# A nanobody interface on the mRNA interferase of Sulfurimonas sediminis

The surface that the nanobody covered on the mRNA interferase of *Sulfurimonas sediminis* combined charged and polar loops with strands bearing aliphatic side chains. The binding effects described here are plausible, but they and the structures behind them were computed and never measured.

Target sequence: MMYKRGEIILVNLNPQKNNEAGKIRPCVVISSTEVNEILELLTVLPCTTNLLGEGLFRVFLPTREKLEKDCEVMVEQIRGISYKRVLGSLGITSTQELQKIEQGLKALLEL

Starting nanobody sequence: QVQLVESGGGLVQAGGSLRLSCAASGYTDSIAYMGWFRQAPGKEREGVAAMSRSSGNPLYADSVKGRFTISRDKGKNTVYLQMDSLKPEDTATYYCAAIVYSRDSDYLAHWGQGTQVTVSS

Residues are numbered sequentially along each chain, not by an antibody scheme. In the starting model, the binder's CDR1 and CDR2 loops met the target loop running from Glu65 to Lys69. CDR3 lay along target residues Ala21 to Pro26 and reached Thr48 and Thr49, while framework Phe37 touched the target's Asn12, Ile24 and Leu87. Each trial made one or two replacements in the current lead, the best design up to that point, and was judged against it.

## The loops around target Glu68 and Thr49

In trial 1, the CDR2 replacement Ser54→Thr left predicted affinity essentially unchanged and was not kept. Serine had hydrogen-bonded to the target's Glu68 through both backbone and side chain, and threonine did the same. Both residues offer a hydroxyl to the carboxylate, and the added methyl group appeared to matter little.

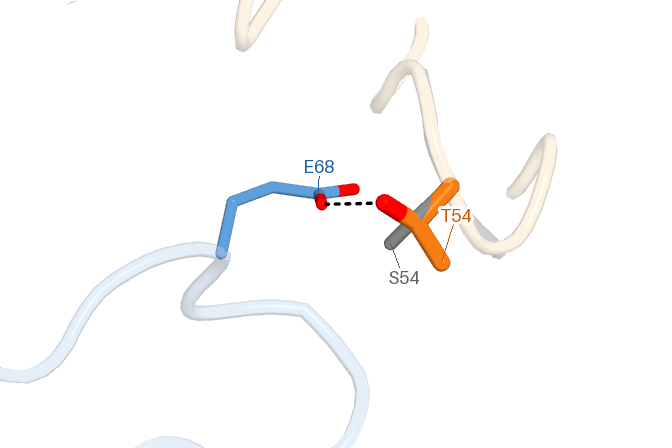
Ser54→Thr beside target Glu68, with the old side chain in gray, the new one in orange and the target in blue. In every panel, a dashed line is a polar contact in that particular model; only those that persist from model to model count as bonds in the text.

Trial 2, Tyr33→His in CDR1, was also about level by the score, so tyrosine stayed. It had lain against the target's Leu10, Glu68 and Leu90 and hydrogen-bonded to the backbone of Lys66 and Glu68. The shorter histidine retained only Leu10. New hydrogen bonds elsewhere, including one from binder Ser55 to target Glu68, may have compensated.

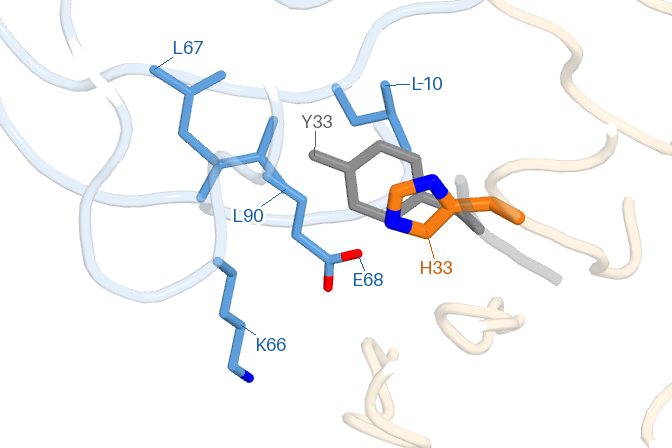
Tyr33→His with target Leu10, Lys66, Glu68 and Leu90.

Trial 3 combined Arg53→Ala in CDR2 with Tyr107→His in CDR3. The predicted effect was neutral, and neither was retained. Binder position 53 lost its backbone hydrogen bond to target Glu68. Histidine preserved the tyrosine's contacts with the target's Arg25, Pro26 and Thr49, reached Thr48, and added hydrogen bonds to Arg25 and the Ile24 backbone. A loss and a gain may have cancelled, but the pair could not be separated.

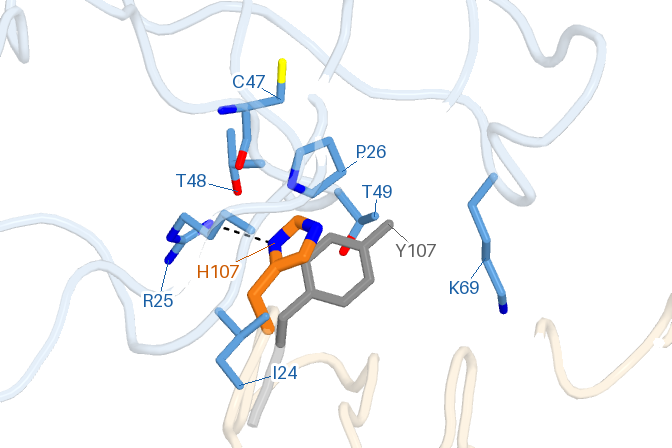
Tyr107→His among target residues Ile24 to Pro26, Cys47 to Thr49, and Lys69.

With Arg103→Pro in CDR3, trial 4 was predicted to bind better and became the current lead. Neither residue made a lasting contact with the target, so the contacts did not explain the gain. Proline restricts backbone rotation and may have helped hold the loop in a suitable shape.

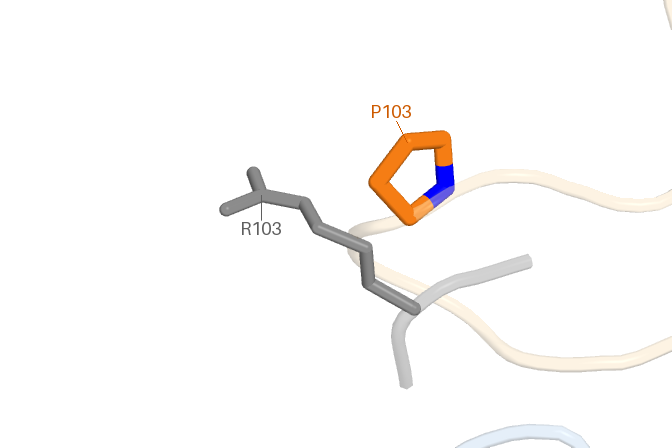
Arg103→Pro, with the old binder laid onto the new pose and no target residue close enough to be drawn.

Predicted affinity decreased in trial 5, Ser105→Gly in CDR3, and the replacement was dropped. Serine had no stable target contact, whereas glycine hydrogen-bonded through its backbone to the target's Thr49. However, binder Glu46 and Gly47 lost their hold on target Lys84, and Tyr33 lost its bond to the Glu68 backbone. Glycine's flexibility may have favored a local fit at the expense of the wider interface.

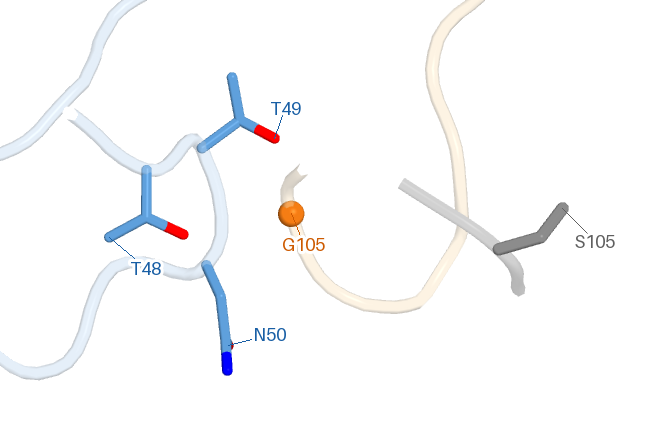
Ser105→Gly near target Thr48, Thr49 and Asn50, with the old binder laid onto the new pose.

## CDR2 beside target Lys66 and the length of CDR3

Ser52→His in CDR2, trial 6, made no appreciable difference to the score and was set aside. Histidine maintained the serine's hydrogen bond to target Glu68 and also touched Lys66, while binder residues 53 and 54 lost their backbone bonds to Glu68. The site evidently had room for a larger hydrogen-bond donor but drew no net benefit from it.

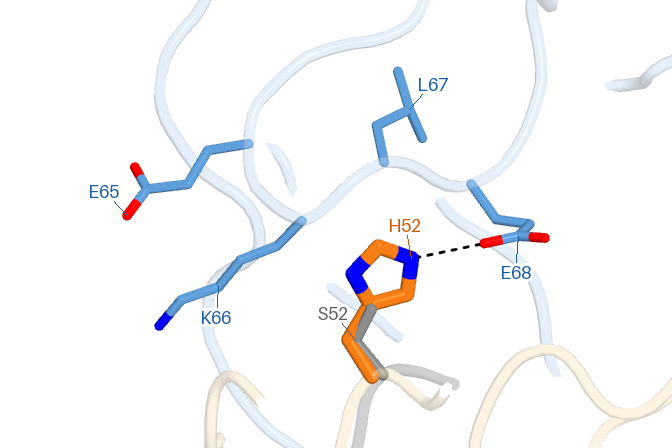
Ser52→His beside the target loop from Glu65 to Glu68.

Trial 7 paired Asn57→Arg in CDR2 with Tyr101→Trp in CDR3. This design was superior by the score, and both replacements entered the current lead. Asparagine had rested against the target's Lys66; arginine kept that contact and formed a salt bridge with Glu65. Tryptophan retained the tyrosine's contact with target Lys69 and both touched and hydrogen-bonded to Thr49. The added positive charge and the larger ring were each plausible contributors, and this trial could not divide the credit.

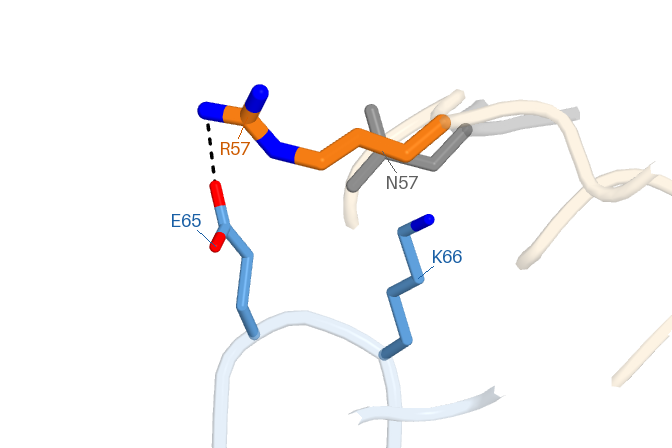
Asn57→Arg with target Glu65 and Lys66.

In trial 8, two CDR3 replacements, Tyr107→His and Ala109→Ser, caused a large decrease in predicted affinity and were discarded. Tyr107 had lain against the target's Arg25, Pro26 and Thr49, while Ala109 touched Ile24 and made a backbone hydrogen bond with Gly22. The variant could not be placed reliably, so its contacts were unknown. Since histidine had been tolerated in trial 3, suspicion fell on the polar serine beside Ile24, although the combination or the changed background could also have been responsible.

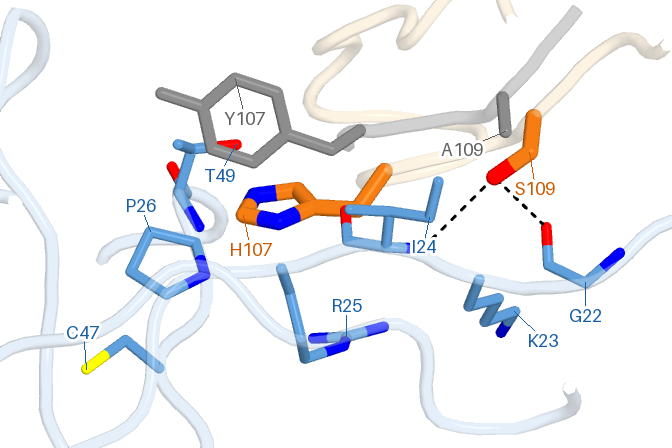
Tyr107→His and Ala109→Ser with target residues Gly22 to Pro26, Cys47 and Thr49.

Trial 9 tested Ser105→Gly on the current lead, where it was far inferior by the score and was again rejected. In place of a serine with no lasting contact, glycine made backbone hydrogen bonds to the target's Thr48 and Thr49. Meanwhile, binder Trp101 lost its bond to Thr49, and Phe37 left target Ile24. In both backgrounds, then, new bonds at this position came with losses elsewhere, consistent with an unfavorable rearrangement of the loop.

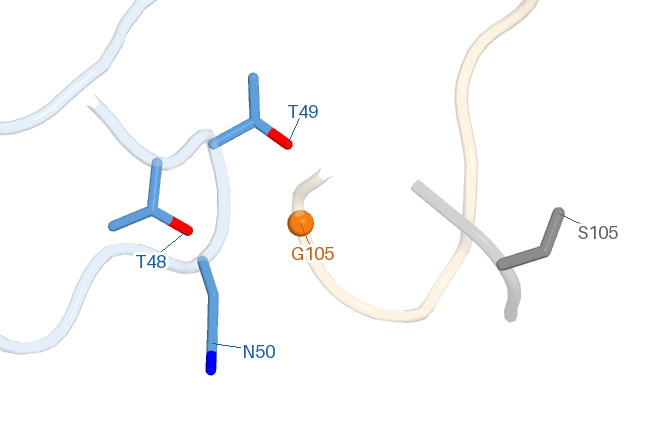
Ser105→Gly with target Thr48, Thr49 and Asn50, the old binder being laid onto the new pose.

The predicted effect of Leu108→His in CDR3, trial 10, was negative, and leucine remained. It had only grazed the target's Gly22 and Lys23, and histidine grazed Gly22 alone. So small a change in contacts offered little explanation, though a polar ring may suit this spot less well than an aliphatic side chain.

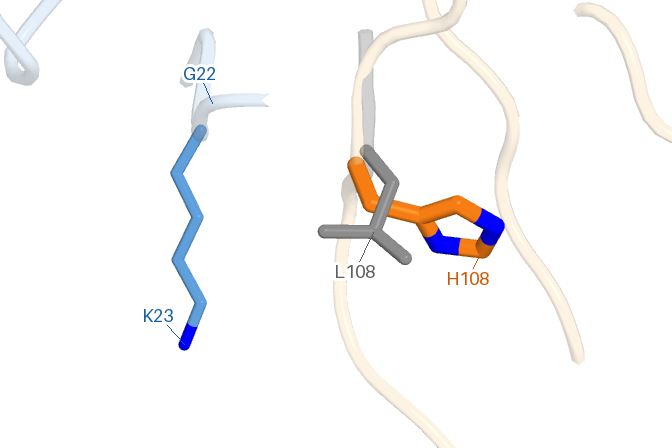
Leu108→His next to target Gly22 and Lys23.

## The contacts with target Leu87, Lys69 and Lys23

Trial 11, Ala50→Pro in CDR2, was predicted to bind much worse and was not carried forward. The alanine had sat against the target's Leu87, a simple hydrophobic contact. No dependable model of the complex emerged with proline. Because proline lacks an amide hydrogen and constrains the backbone, it may have distorted the strand leading into CDR2.

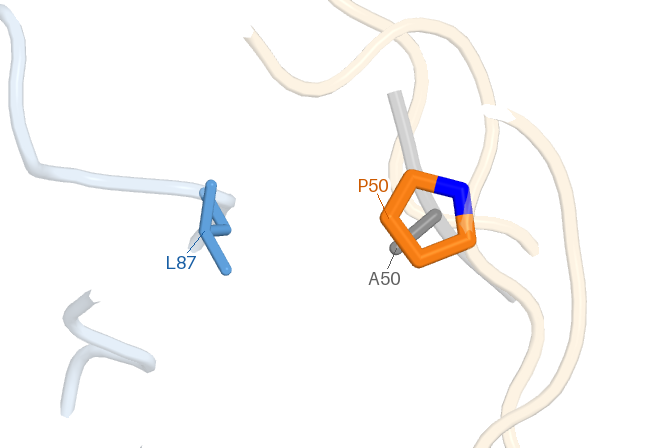
Ala50→Pro beside target Leu87.

Predicted affinity increased with Ala32→Asp in CDR1, and trial 12 supplied the new current lead. Alanine had touched the target's Glu68. Aspartate kept this contact and formed a salt bridge with the neighboring Lys69, which apparently outweighed the closeness of two negative charges. Binder Tyr107 also gained a backbone hydrogen bond with target Ile24, so part of the benefit may have been indirect.

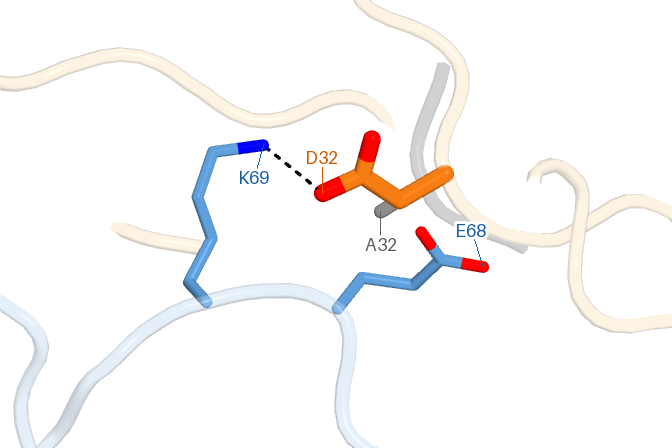
Ala32→Asp with target Glu68 and Lys69.

Trial 13 joined Arg57→Trp in CDR2 to Leu108→Arg in CDR3. The pair was inferior by the score, and neither was adopted. Tryptophan still touched the target's Glu65 and Lys66, but a hydrogen bond replaced the salt bridge to Glu65. Leucine had by now come to rest against target Ala21 and Lys23; arginine lost Ala21 and brought a positive charge close to that of Lys23. Either electrostatic change could have accounted for the decline.

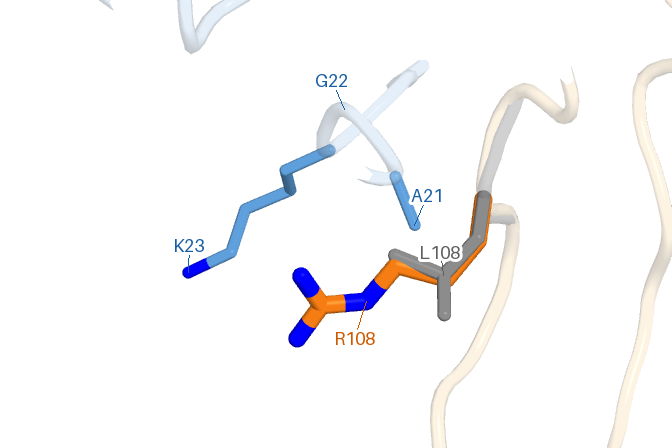
Leu108→Arg with target Ala21, Gly22 and Lys23.

For Ala109→Glu in CDR3, trial 14, the predicted effect was strongly negative, and alanine was retained. Glutamate hydrogen-bonded to the target's Asn14 and Ile24 backbone and lay against Lys23 and Ile24. However, the alanine's backbone bond with Gly22 disappeared, as did the one between binder Tyr107 and target Ile24. Together with trial 8, this suggested that a small nonpolar residue best allowed the two backbones to pair.

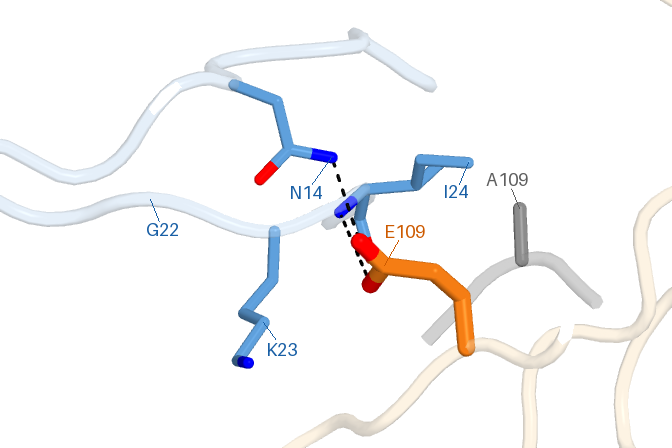
Ala109→Glu with target Asn14, Gly22, Lys23 and Ile24.

## The aromatic residues of CDR3 and the CDR2 loop

Trial 15 restored the original CDR3 residue through Trp101→Tyr and was predicted to bind worse, so tryptophan stayed. Tyrosine still touched the target's Thr49 and Lys69 but lacked the hydrogen bond to Thr49, which the indole nitrogen had presumably donated. This single reversal showed that tryptophan was useful in the current lead, without settling what Arg57 had added in trial 7.

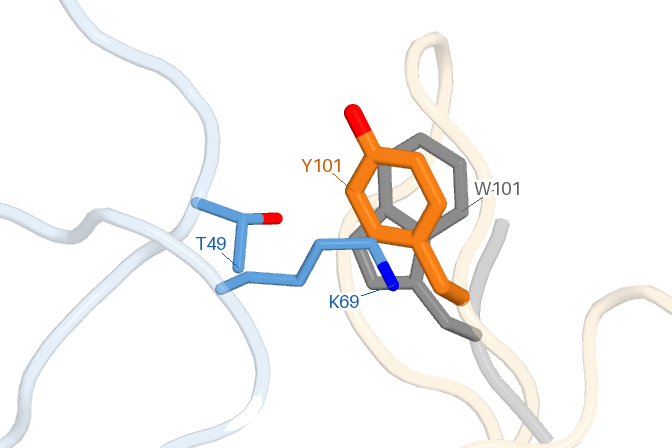
Trp101→Tyr with target Thr49 and Lys69.

Predicted affinity fell sharply in trial 16, Tyr107→Phe in CDR3, which was discarded. Tyrosine had touched the target's Ile24 and Pro26 and made a backbone hydrogen bond with Ile24. Phenylalanine lost Ile24 and lay instead against Arg25, Pro26 and Cys47 to Thr49, while binder Asp32 and Tyr33 lost interactions with target Glu68. A polar group on the ring may have mattered, although no hydrogen bond from the tyrosine hydroxyl was evident.

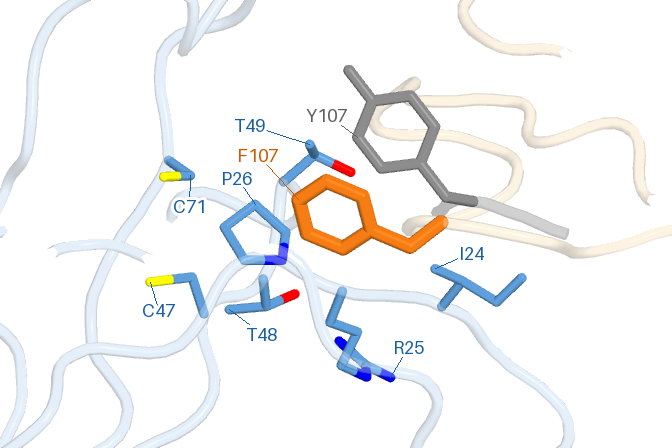
Tyr107→Phe among target residues Ile24 to Pro26, Cys47 to Thr49, and Cys71.

Trial 17, Trp101→Gly, was inferior by the score and left the current lead in place. Removing the side chain abolished the hydrogen bond to target Thr49 and the packing against Thr49 and Lys69, leaving only a new backbone bond to Lys69. As in trial 15, a residue that failed to bond to Thr49 was a poorer substitute.

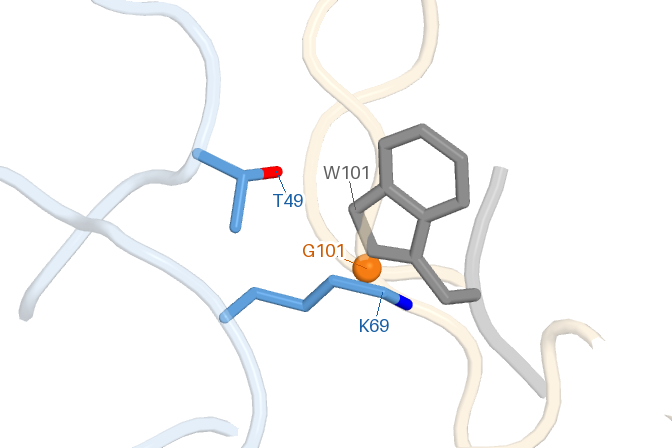
Trp101→Gly beside target Thr49 and Lys69.

The CDR2 replacement Ser52→Asp in trial 18 was predicted to bind far worse and was rejected. Serine had hydrogen-bonded to the target's Glu68, and the variant yielded no trustworthy binding geometry. Histidine had been accepted here, so size was an unlikely cause. More probably, exchanging a donor for a carboxylate turned attraction to Glu68 into repulsion, with no offsetting salt bridge like that of binder Asp32.

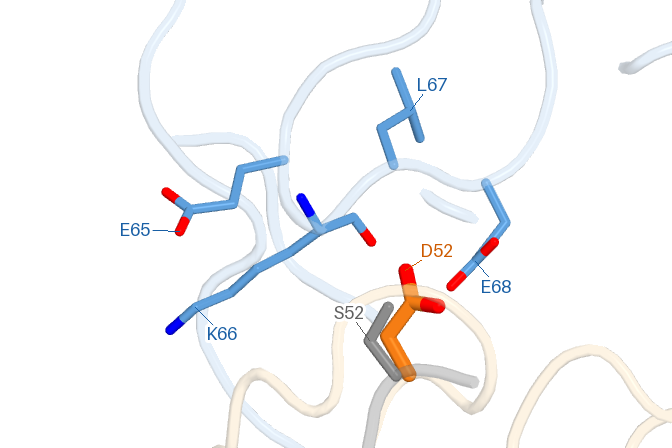
Ser52→Asp near target residues Glu65 to Glu68, with the variant laid onto the earlier design's pose.

Trial 19 combined Gly56→Asp in CDR2 with Tyr107→Trp in CDR3. Predicted affinity increased, and both were kept. Neither residue at binder position 56 made a lasting target contact. Tryptophan gave up the tyrosine's interactions with target Ile24, but made a backbone hydrogen bond to Arg25 and spread across Arg25, Pro26, Thr49, Lys69 and Cys71. Its broad ring, which unlike phenylalanine bears a polar group, offered the more visible explanation, though the aspartate could have contributed through loop shape or charge.

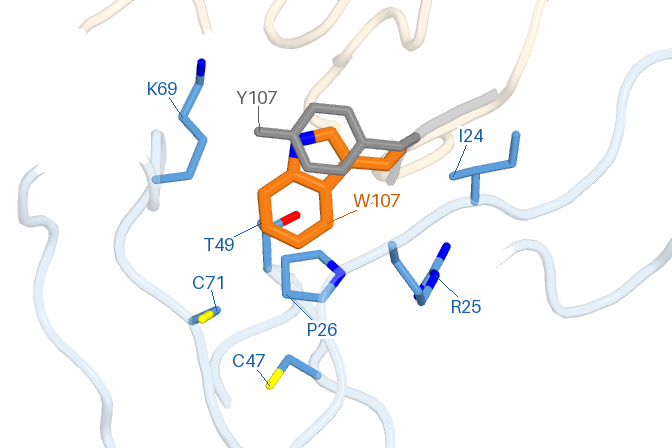
Tyr107→Trp with target Ile24, Arg25, Pro26, Cys47, Thr49, Lys69 and Cys71.

## The interface as a whole

The design from trial 19 was the best overall. It carried Ala32→Asp, Gly56→Asp, Asn57→Arg, Tyr101→Trp, Arg103→Pro and Tyr107→Trp, had a confidently modelled interface, and was predicted to bind far better than the starting nanobody.

Final nanobody sequence: QVQLVESGGGLVQAGGSLRLSCAASGYTDSIDYMGWFRQAPGKEREGVAAMSRSSDRPLYADSVKGRFTISRDKGKNTVYLQMDSLKPEDTATYYCAAIVWSPDSDWLAHWGQGTQVTVSS

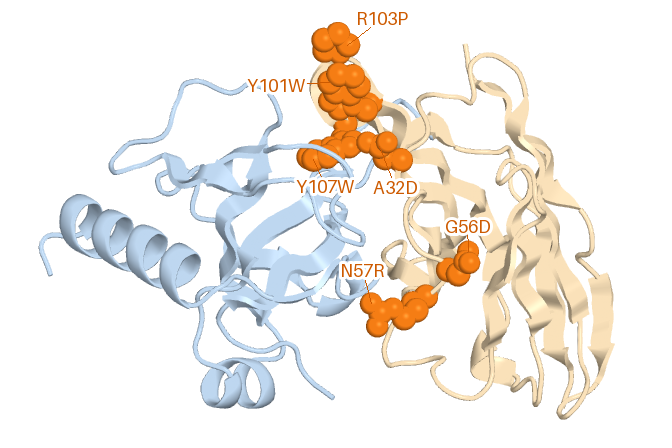
The whole final complex, with the target in pale blue, the binder in pale orange and the side chains that differ from the start as orange spheres.

Along the target's charged loop, the predictions favored a complementary partner for each residue. Binder Asp32 paired with target Lys69, and Glu68 was served by hydrogen-bond donors, serine or histidine at binder position 52 and serine or threonine at 54. Binder Arg57 paired with target Glu65, although its benefit was never isolated.

In CDR3, the predictions favored tryptophan at 101, against target Thr49 and Lys69, and an aromatic ring with a polar group at 107, over target Arg25 and Pro26. Tryptophan filled that role in the best design, alongside Asp56. Proline at 103 and serine at 105 were preferred despite making no lasting contact. Small nonpolar residues suited binder positions 109 and 50, facing target Ile24 and Leu87, and leucine was preferred at 108. Binder Phe37 and Asp106 also carried contacts but were never varied.

The predictions argued against proline at binder position 50, aspartate at 52, glycine at 105, tyrosine or glycine at 101, phenylalanine at 107, histidine at 108 and glutamate at 109. Arginine at 108 and serine at 109 were suspect, but were tested only in pairs. New local hydrogen bonds did not by themselves signal improvement, and the predictions favored replacements that complemented the target while preserving the backbone pairing between binder residue 109 and target Gly22.